Fitting an antibody to the helices of a hemerythrin

The target is a hemerythrin from Orenia, possibly a single domain of the full protein. Hemerythrins are a family of helical bundle proteins best known for holding a pair of iron atoms. The site is a mostly helical surface where exposed aromatic side chains lie among charged and polar ones.

The target sequence is: MFIKWADDFNIGIELIDRQHQEIFRQTNNFLKKLEKNKDNREKSTETVEHLFYFLSDYFVTHFNDEEELQLKYKYPKYERHKEIHQNFIRKINKIKYEFFDEEESIDELVEIITDKIMEWLINHIAEEDTKISEYIKTHDIK

The binder is an antibody Fv, and its starting sequences are: VH: QVQLQQSGPELVRPGVSVKISCKGSGYTFDDYIMHWVKQSHAESLEWIGVIIPSFDYINYNQKFKDKATMTVDISSSTAYLELARLTSEDSAIYYCARPRGANSAFAYWGQGTLVTVSS VL: DIVMTQTPKFLLVSAGDKVTITCKASQSIDGFITWYQQKPGQSPKLLIYYASKRHTGVPDRFTGSGYGTDFTFTISTVQAEDLAVYFCQQTLMSPYTFGGGTKVEIK

Folding the sequences together gives this model.
């Protein structure tokens, strides 16, 4: 499975765009590793566990950098956007916890990565992160 | 059985660096996440950071970003914590710890490495 | 950073007593709290994870509860070997911060 990056996902803030691209790159690299290890159930499970751990930790770093920009420019919807971020981190950690302490199929976990985590990110970029970029452009002219 | 064996105590002068080792056994080292924790006294634990060997990924607690450097040597199943420009505030016990699976609960801890910075 | 406020700092109890330790998080961490025991001269030992789940081999007298910001750790009938410092840790997001610890001593 492969998750395609589209240039339309760039919001025009170099640090944030690099971090979004890094999430896609690392997710795709792990999906390739998972395909290579498909005949070793223990190794495949550990590969997916490490991916979820990486994603949940990296999203915290990424969201902190976005929120620092929002504070720097006094973005009016900062509190709402921070709440959206925190709810997503809780969701990722709940998935990590509930599914990895039970016998889950690898296919189900891969589907969660693509359909819930990465789809959320794409929609979040389109609906929320672009508004930050637009706001900053208005204020950075000064 | 999973074991984390740390290097022995260090007594050092202010201003020098120290490098602590943590050797893992009883599991595949490359497949596990490693954390480092500082204990300054019996009731003070601080998370230093995490290294994920399979991702070549490192995340430091901002408090330790200019103090600590985490590395791994997969061929020897050993993680390292280097502490720079030591002061008396760096005197502590330093632990390596790893989670159980994907959760962030630290199921396995090294025995700790005492670092004492004397003037 | 999420601040974990742990109380009390110290308990002196008799064998057979109930011990109650609390941690309060500065923001919701759902159930992502972990409890450790550290006996004198030893490394921390995992007791409870995800607020209420016992790690393998942990006796039934150790329990945890709570959700959101307020969490409780209980030793139902304390024994002499339970002399230790107990720590909570939030495990929702980095930095994975610890409470200040509770020293439990047995008369």
């Amino acid at each position: 499975m492969f998750i395609k990056w589209a240039d339309d996902f760039n919001i025009g803030i170099e640090l944030i765009d690099r971090q979004h691209q890094e999430i896609f790159r690392q997710t795709n690299n792990f999906l390739k590793k998972l395909e290579k290890n498909k005949d070793n159930r223990e190794k495949s499970t550990e590969t997916v566990e490490h991916l979820f751990y990486f994603l949940s930790d990296y999203f915290v770093t990424h969201f902190n950098d976005e929120e620092e920009l929002q504070l720097k420019y006094k973005y009016p919807k900062y509190e709402r956007h921070k709440e959206i971020h925190q709810n997503f981190i809780r969701k990722i950690n709940k998935i990590k916890y509930e599914f990895f302490d039970e016998e889950e199929s690898i296919d189900e976990l891969v589907e969660i990565i693509t359909d819930k985590i990465m789809e959320w990110l794409i929609n979040h970029i389109a609906e929320e992160d672009t508004k930050i970029s637009e706001y900053i452009k208005t204020h950075d002219i000064k | 059985q999973v074991q984390l064996q740390q290097s022995g105590p260090e007594l050092v002068r202010p201003g020098v660096s120290v490098k602590i080792s943590c050797k893992g056994s009883g599991y595949t080292f490359d497949d596990y996440i490693m954390h480092w924790v500082k204990q300054s006294h019996a009731e003070s634990l601080e998370w230093i950071g995490v290294i994920i060997p399979s991702f070549d990924y490192i995340n430091y607690n901002q408090k330790f970003k200019d103090k600590a450097t985490m590395t791994v040597d997969i061929s020897s199943s050993t993680a390292y914590l280097e502490l720079a420009r030591l002061t008396s505030e760096d005197s502590a016990i330093y632990y390596c710890a790893r989670p159980r699976g994907a959760n962030s609960a630290f199921a396995y801890w090294g025995q700790g490495t005492l670092v004492t910075v004397s003037s | 950073d999420i601040v974990m406020t742990q109380t009390p700092k110290f308990l002196l109890v008799s064998a057979g007593d109930k011990v109650t330790i609390t941690c309060k998080a500065s923001q919701s961490i759902d159930g992502f709290i972990t409890w450790y025991q550290q006996k004198p001269g030893q490394s921390p030992k995992l007791l409870i994870y995800y607020a209420s789940k016992r790690h393998t081999g942990v006796p039934d007298r150790f329990t945890g509860s709570g959700y959101g910001t307020d969490f409780t750790f209980t030793i139902s009938t304390v024994q002499a070997e339970d002399l230790a410092v107990y720590f909570c840790q939030q495990t929702l997001m980095s930095p994975y911060t610890f409470g200040g610890g509770t020293k439990v001593e047995i008369k």

All structures and binding effects described here are computed estimates, and none has been checked by experiment. Antibody residues carry H: for the heavy chain or L: for the light chain, numbered sequentially along each chain rather than by an antibody scheme. Residues without a prefix belong to the target.

In the starting model, the heavy chain covers His50, Tyr53 and Phe54, while the light chain reaches across Ile89, Arg90, Asn93 and Tyr97. Both chains hydrogen bond to Asp57. A script picks the replacements, and each candidate is built on and compared with the reference, meaning the best design so far.

The first candidate carries H:N103R in CDR-H3, and the modelled interaction stays about the same. H:Asn103 lies against Tyr97, whereas the longer, positively charged arginine forms a salt bridge with Asp101. Elsewhere, H:Ser54 loses its hydrogen bond to His50. The gains and losses may simply cancel, and the starting design remains the reference.

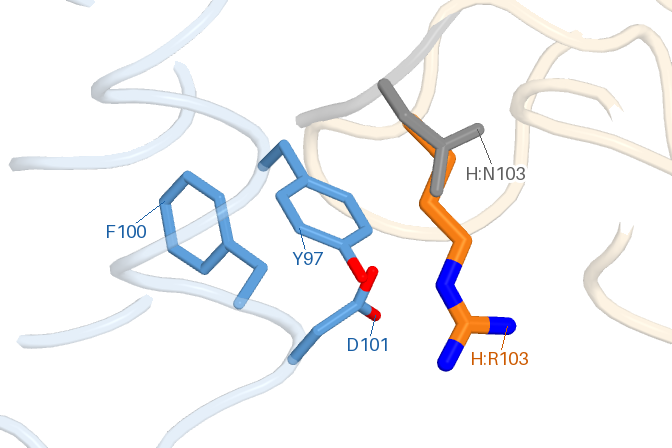
H:N103R beside the target's Tyr97, Phe100 and Asp101, with the old side chain in gray, the new one in orange and target residues in blue. In every panel, a dashed line is a polar contact in that particular model; a bond that most other predictions lack is treated as absent in the text.

With H:A105D, two places along the same loop, the modelled interaction gets stronger. The alanine has no consistent contact with the target, and the aspartate only grazes Tyr97. However, nearby H:Ala102 gains a backbone hydrogen bond to Lys96. The aspartate may therefore act indirectly, by changing how the loop sits against the helix. This candidate becomes the reference.

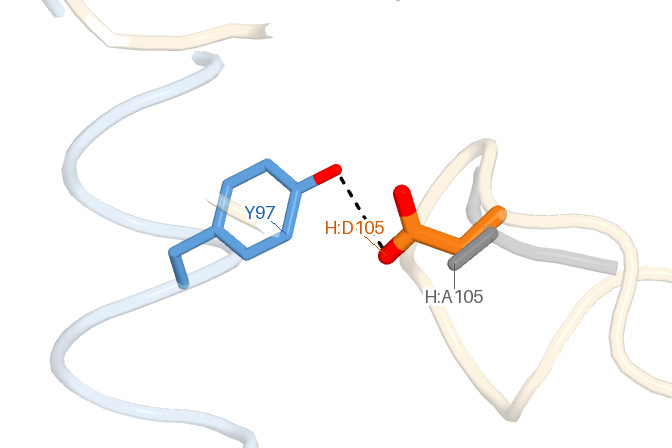
H:A105D with the target's Tyr97.

L:D30N, in CDR-L1, makes the modelled interaction weaker. L:Asp30 rests against Arg90 and forms a salt bridge with it. Asparagine has nearly the same shape, stays in contact and offers a hydrogen bond, but it is neutral. With so little else altered, the negative charge is probably what counts opposite this arginine. The aspartate stays.

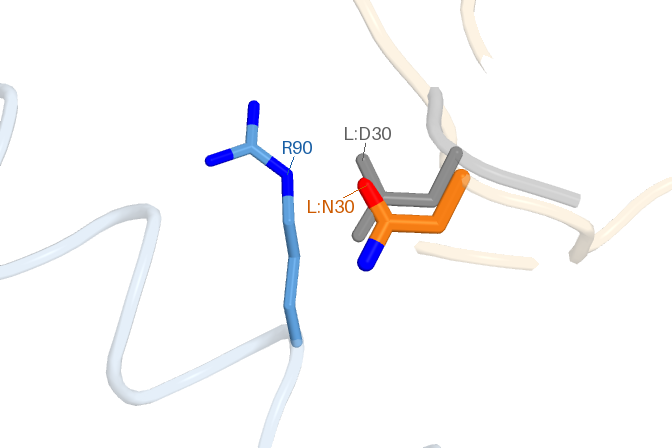
L:D30N with the target's Arg90.

Next is H:F55Y in CDR-H2, which leaves the modelled interaction essentially level. H:Phe55 nestles among Gln26, Phe30, His50 and Leu51, with a backbone hydrogen bond to Gln26. Tyrosine keeps most of this, trades Phe30 for Phe54 and adds a hydrogen bond to the backbone of Leu51. The patch seems to accept either ring, and the reference is unchanged.

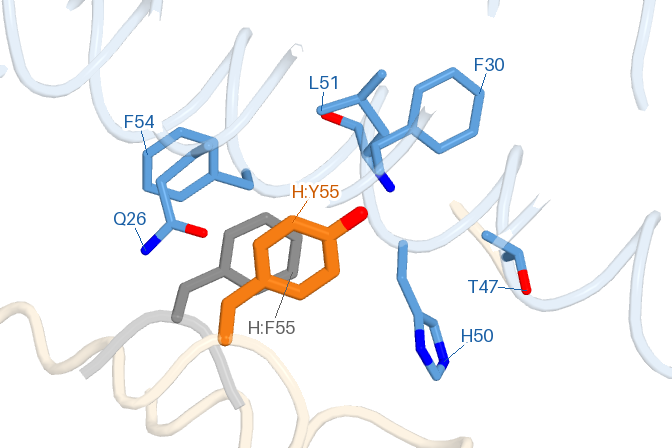
H:F55Y among the target's Gln26, Phe30, His50, Leu51 and Phe54.

Combining H:N59A with L:F32Y makes the modelled interaction much weaker. In the reference, H:Asn59 in CDR-H2 hydrogen bonds to Asp57, and L:Phe32 in CDR-L1 leans on Asn93 and Tyr97. Alanine cannot make that side-chain bond, and tyrosine adds a polar group to the ring. The candidate's placement on the target is too uncertain to read new contacts from, and this result alone cannot divide the blame. Neither replacement is kept.

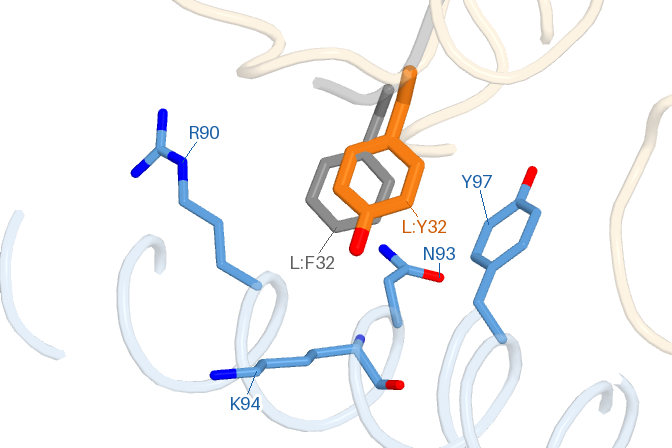
L:F32Y near the target's Arg90, Asn93, Lys94 and Tyr97.

Back in CDR-H3, H:S104I produces no clear change in the modelled interaction. The serine only brushes Tyr53, while the larger, nonpolar isoleucine settles against it, and neighbouring H:Asn103 comes into contact with Lys96. There is evidently room for the extra bulk, but filling it brings no predicted benefit. The serine is retained.

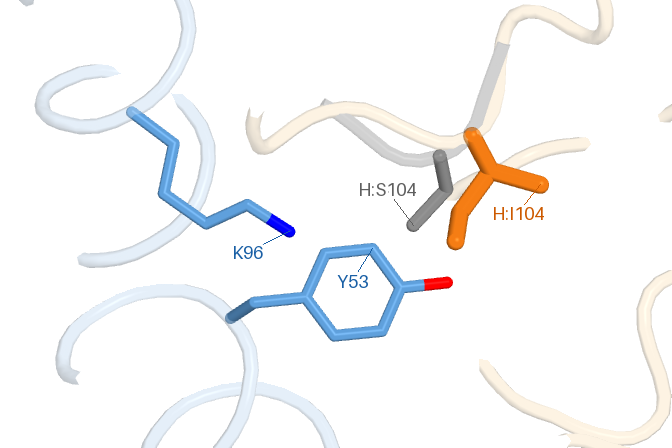
H:S104I with the target's Tyr53 and Lys96.

When L:F32Y is made alone, the modelled interaction gets weaker. The tyrosine still touches Asn93 and forms hydrogen bonds to the backbone of Asn93 and Lys94, but the phenylalanine's contact with Tyr97 is gone. Satisfying the hydroxyl may draw the ring away from a more valuable aromatic partner. The drop is smaller than it is together with H:N59A, which suggests that H:Asn59 matters too. The reference keeps its phenylalanine.

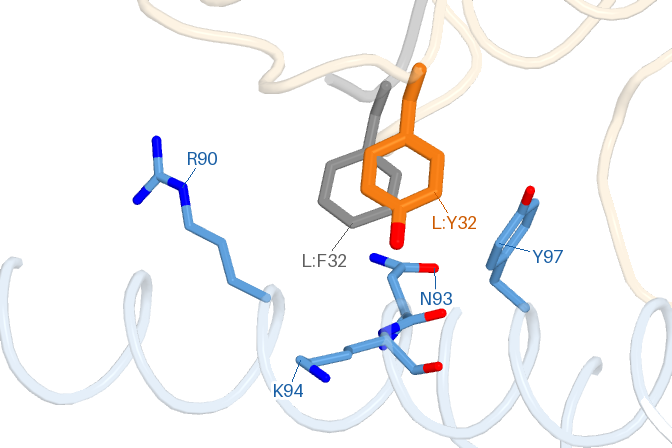
L:F32Y on its own, with the target's Arg90, Asn93, Lys94 and Tyr97.

H:S54G removes a side chain from CDR-H2, and the modelled interaction holds steady. In this reference the serine has no lasting contact with the target. Glycine comes only fleetingly near Lys33, and H:Ile52 picks up a contact with His50. The serine appears to contribute little, but removing it offers no advantage, so the reference stands.

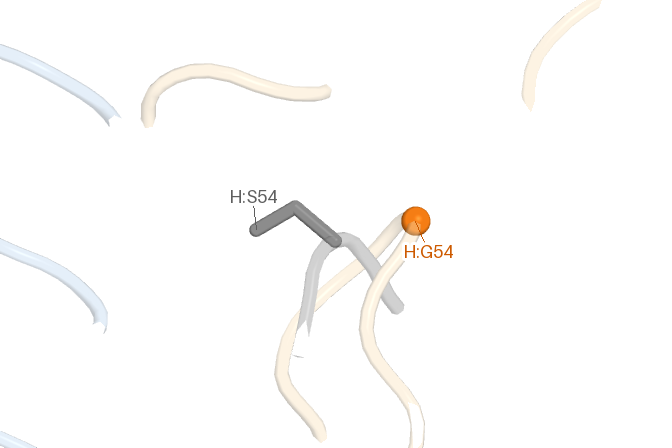
H:S54G, with the old binder laid onto the new pose and no target residue close enough to be drawn.

The pair H:F55R and L:F32L gives a weaker modelled interaction. H:Arg55 keeps the backbone bond to Gln26 and still touches Gln26 and Phe30, but it lets go of His50 and Leu51. L:Leu32 reaches Asn93 and Tyr97 as phenylalanine does, although L:Leu92 loses its packing against Asn93. A flexible, charged chain may cover the heavy chain's patch less well than a ring, but either replacement could be responsible. Both are dropped.

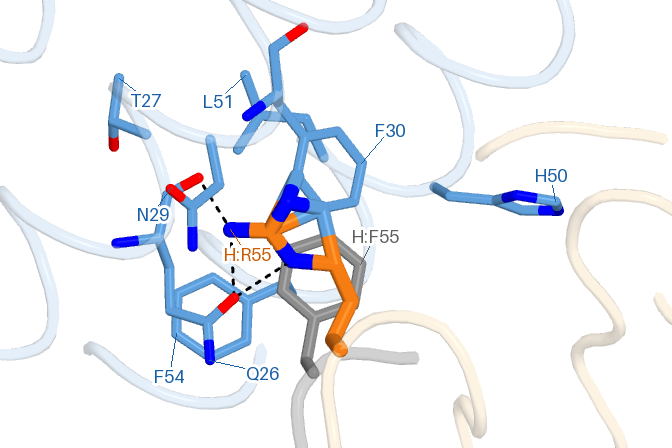
H:F55R among the target's Gln26, Phe30, His50, Leu51 and Phe54.

H:N103R now comes up on the reference containing H:Asp105, and the modelled interaction gets stronger. The arginine lies against Tyr97, as the asparagine does, with no salt bridge to Asp101. The differences are around it: H:Ser104 hydrogen bonds to Lys96, and both H:Ser104 and H:Asp105 make backbone hydrogen bonds to Tyr97. Farther off, H:Asp31 no longer sits close to the like charge of Glu46. The arginine seems to help seat the loop in a way that it does not with alanine at H:105. This is the new reference.

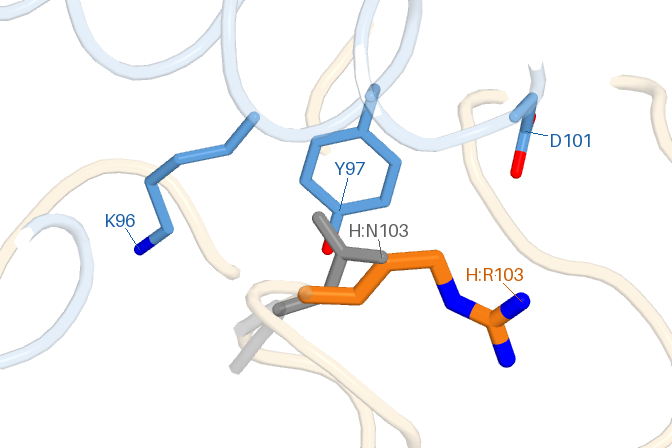
H:N103R with the target's Lys96, Tyr97 and Asp101.

With L:F32I and L:Y50D together, the modelled interaction becomes far weaker. L:Ile32 keeps Asn93 and Tyr97 but loses the contact that phenylalanine makes with Lys94 in this reference. In CDR-L2, L:Tyr50 lies against Tyr97 and Glu98 and hydrogen bonds to the latter. Aspartate gives all that up and puts a negative charge near Asp101. The bonds from H:Ser104 and H:Asp105 to Tyr97 also vanish, and H:Asp31 is again close to Glu46, although H:Arg103 gains a salt bridge with Asp101. Lost ring contacts and charge repulsion are plausible causes, with each replacement's share unknown. Neither is carried forward.

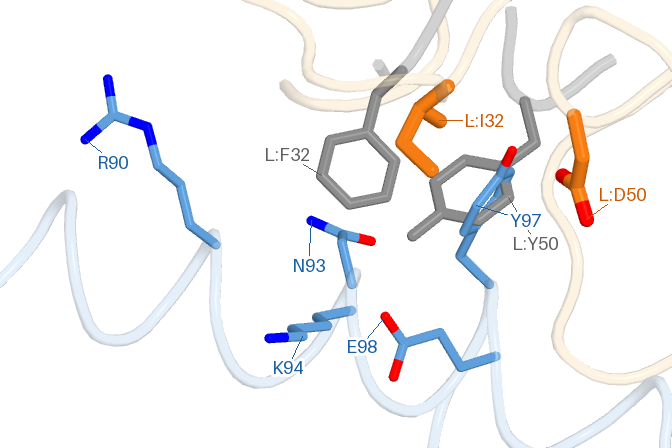
L:F32I and L:Y50D with the target's Asn93, Lys94, Tyr97 and Glu98.

Pairing H:Y32L in CDR-H1 with H:F55Y yields a stronger modelled interaction. H:Tyr32 hardly reaches His50, and leucine makes no regular contact at all. H:Tyr55 preserves the ring's contacts with Gln26, His50, Leu51 and Phe54 and again bonds to the Leu51 backbone. Elsewhere, H:Tyr57 gains a hydrogen bond to the backbone of Asp57, and Asp101 acquires a salt bridge with H:Arg103 and a hydrogen bond with the framework residue L:Tyr49. H:Ala102 loses its backbone bond to Lys96. These scattered changes suggest a small shift in the overall fit. H:F55Y alone makes no difference on an earlier reference and H:Y32L is untested alone, so the credit belongs to the pair. Both enter the reference.

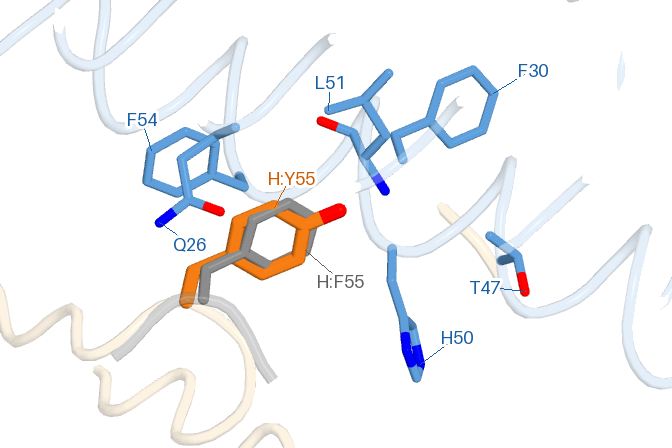
H:F55Y with the target's Gln26, His50, Leu51 and Phe54.

The modelled interaction is about the same after H:D31S and L:T91V. In CDR-H1, serine touches His50 just as aspartate does. In CDR-L3, valine lacks the hydroxyl of L:Thr91, so a hydrogen bond to Tyr97 gives way to glancing contacts with Asn93 and Tyr97. The bonds from H:Arg103 and L:Tyr49 to Asp101 also go, as does that from H:Tyr57 to the Asp57 backbone. The contacts do not explain why these losses cost so little. The reference stays as it is.

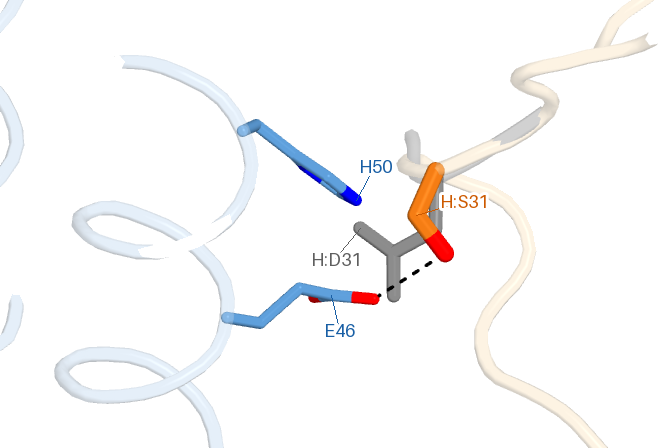
H:D31S with the target's Glu46 and His50.

H:D31E combined with the reversion H:R103N also leaves the modelled interaction roughly unchanged. The longer glutamate forms a salt bridge with Lys33, touches Glu46 and adds hydrogen bonding to the existing His50 contact. H:Asn103 still lies on Tyr97 but cannot form the salt bridge with Asp101. L:Met93 gains a contact with Gln86, while H:Tyr57 loses its bonds to Thr61 and the Asp57 backbone, and H:Ala102 slips off Lys96. Gains and losses could be offsetting each other, and the pair is not adopted.

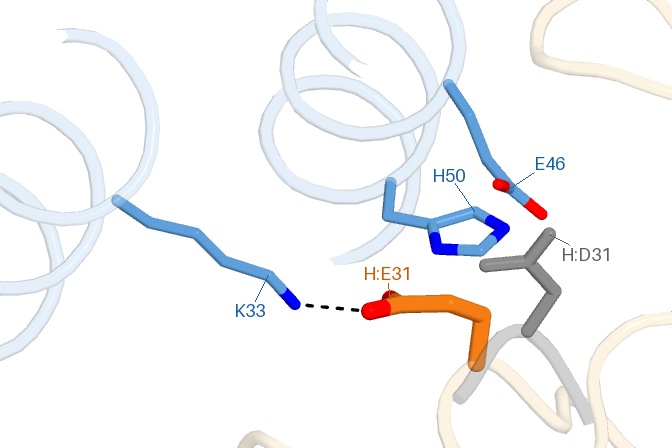
H:D31E near the target's Lys33, Glu46 and His50.

Taken alone, H:D31E makes no appreciable difference to the modelled interaction. Glutamate again reaches Lys33 and hydrogen bonds to His50, where aspartate simply touches His50. Salt bridges exposed to water often yield little, which may be the case here. This also hints that the reversion in the previous candidate costs little, so H:Arg103 may matter less in the present reference than when it is introduced. H:Asp31 remains.

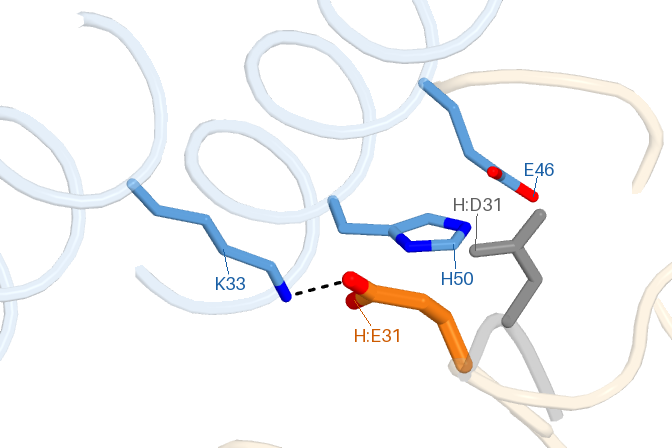
H:D31E on its own, with the target's Lys33, Glu46 and His50.

H:S104R with H:D105S makes the modelled interaction weaker. In the reference, H:Ser104 hydrogen bonds to Lys96, and both positions bond to Tyr97. The arginine instead lies against Tyr53 and bonds to Ser56 and Asn93, bringing its positive charge close to Lys96, while H:Ser105 only skims Tyr97. H:Ala102 regains its backbone bond to Lys96, but L:Tyr49 loses its bond to Asp101, L:Tyr50 its bond to Glu98 and H:Tyr57 its bond to the Asp57 backbone. Since isoleucine is tolerated at H:104 on an earlier reference, repulsion or the missing aspartate seems a likelier cause than bulk alone. The pair is discarded.

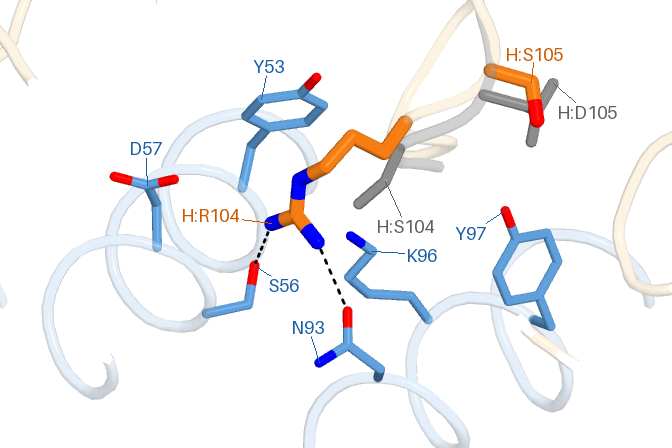
H:S104R and H:D105S with the target's Tyr53, Ser56, Asn93, Lys96 and Tyr97.

The best design overall is thus the reference carrying H:Y32L, H:F55Y, H:N103R and H:A105D. Its modelled interaction is much stronger than that of the starting design, and its interface is predicted with confidence.

Its sequences are: VH: QVQLQQSGPELVRPGVSVKISCKGSGYTFDDLIMHWVKQSHAESLEWIGVIIPSYDYINYNQKFKDKATMTVDISSSTAYLELARLTSEDSAIYYCARPRGARSDFAYWGQGTLVTVSS VL: DIVMTQTPKFLLVSAGDKVTITCKASQSIDGFITWYQQKPGQSPKLLIYYASKRHTGVPDRFTGSGYGTDFTFTISTVQAEDLAVYFCQQTLMSPYTFGGGTKVEIK

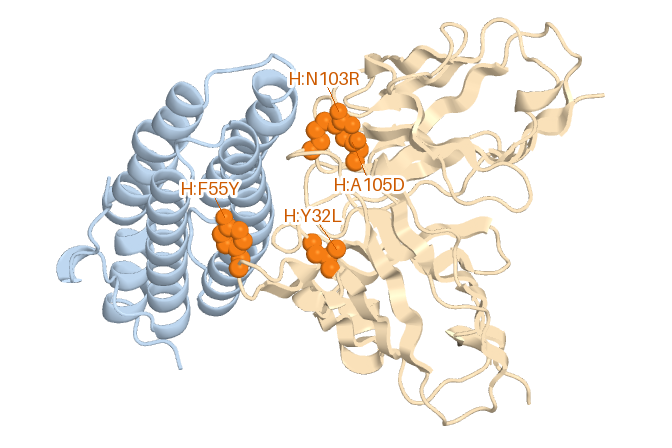
The whole final complex, with the target in pale blue, the binder in pale orange and the side chains that differ from the start as orange spheres.

For this target, the predictions favor a binder that surrounds Tyr97. That means aromatic rings at L:32 and L:50, with phenylalanine at L:32, and a CDR-H3 that hydrogen bonds to Lys96 and Tyr97. Aspartate at H:105 and a small polar serine at H:104 suit that loop, while the benefit of arginine at H:103 depends on the rest of the design. Arg90 is best met by a negative charge at L:30, and Asp57 appears to want hydrogen bond donors such as H:Asn59, H:Tyr57 and L:Tyr96.

Around His50, Leu51 and Phe54, the models favor a ring at H:55, either phenylalanine or tyrosine, with the tyrosine's gain seen only alongside H:Leu32. H:Ile33 and H:Ile52 supply nonpolar cover for Tyr53, though neither is varied here, and H:31 and H:54 look permissive. The predictions argue against neutralizing L:Asp30 or adding a hydroxyl to L:Phe32. Less certainly, because the evidence comes from paired replacements, they also discourage removing these aromatic rings, stripping H:Asn59 to alanine, and placing an acid near Asp101 or a positive charge beside Lys96.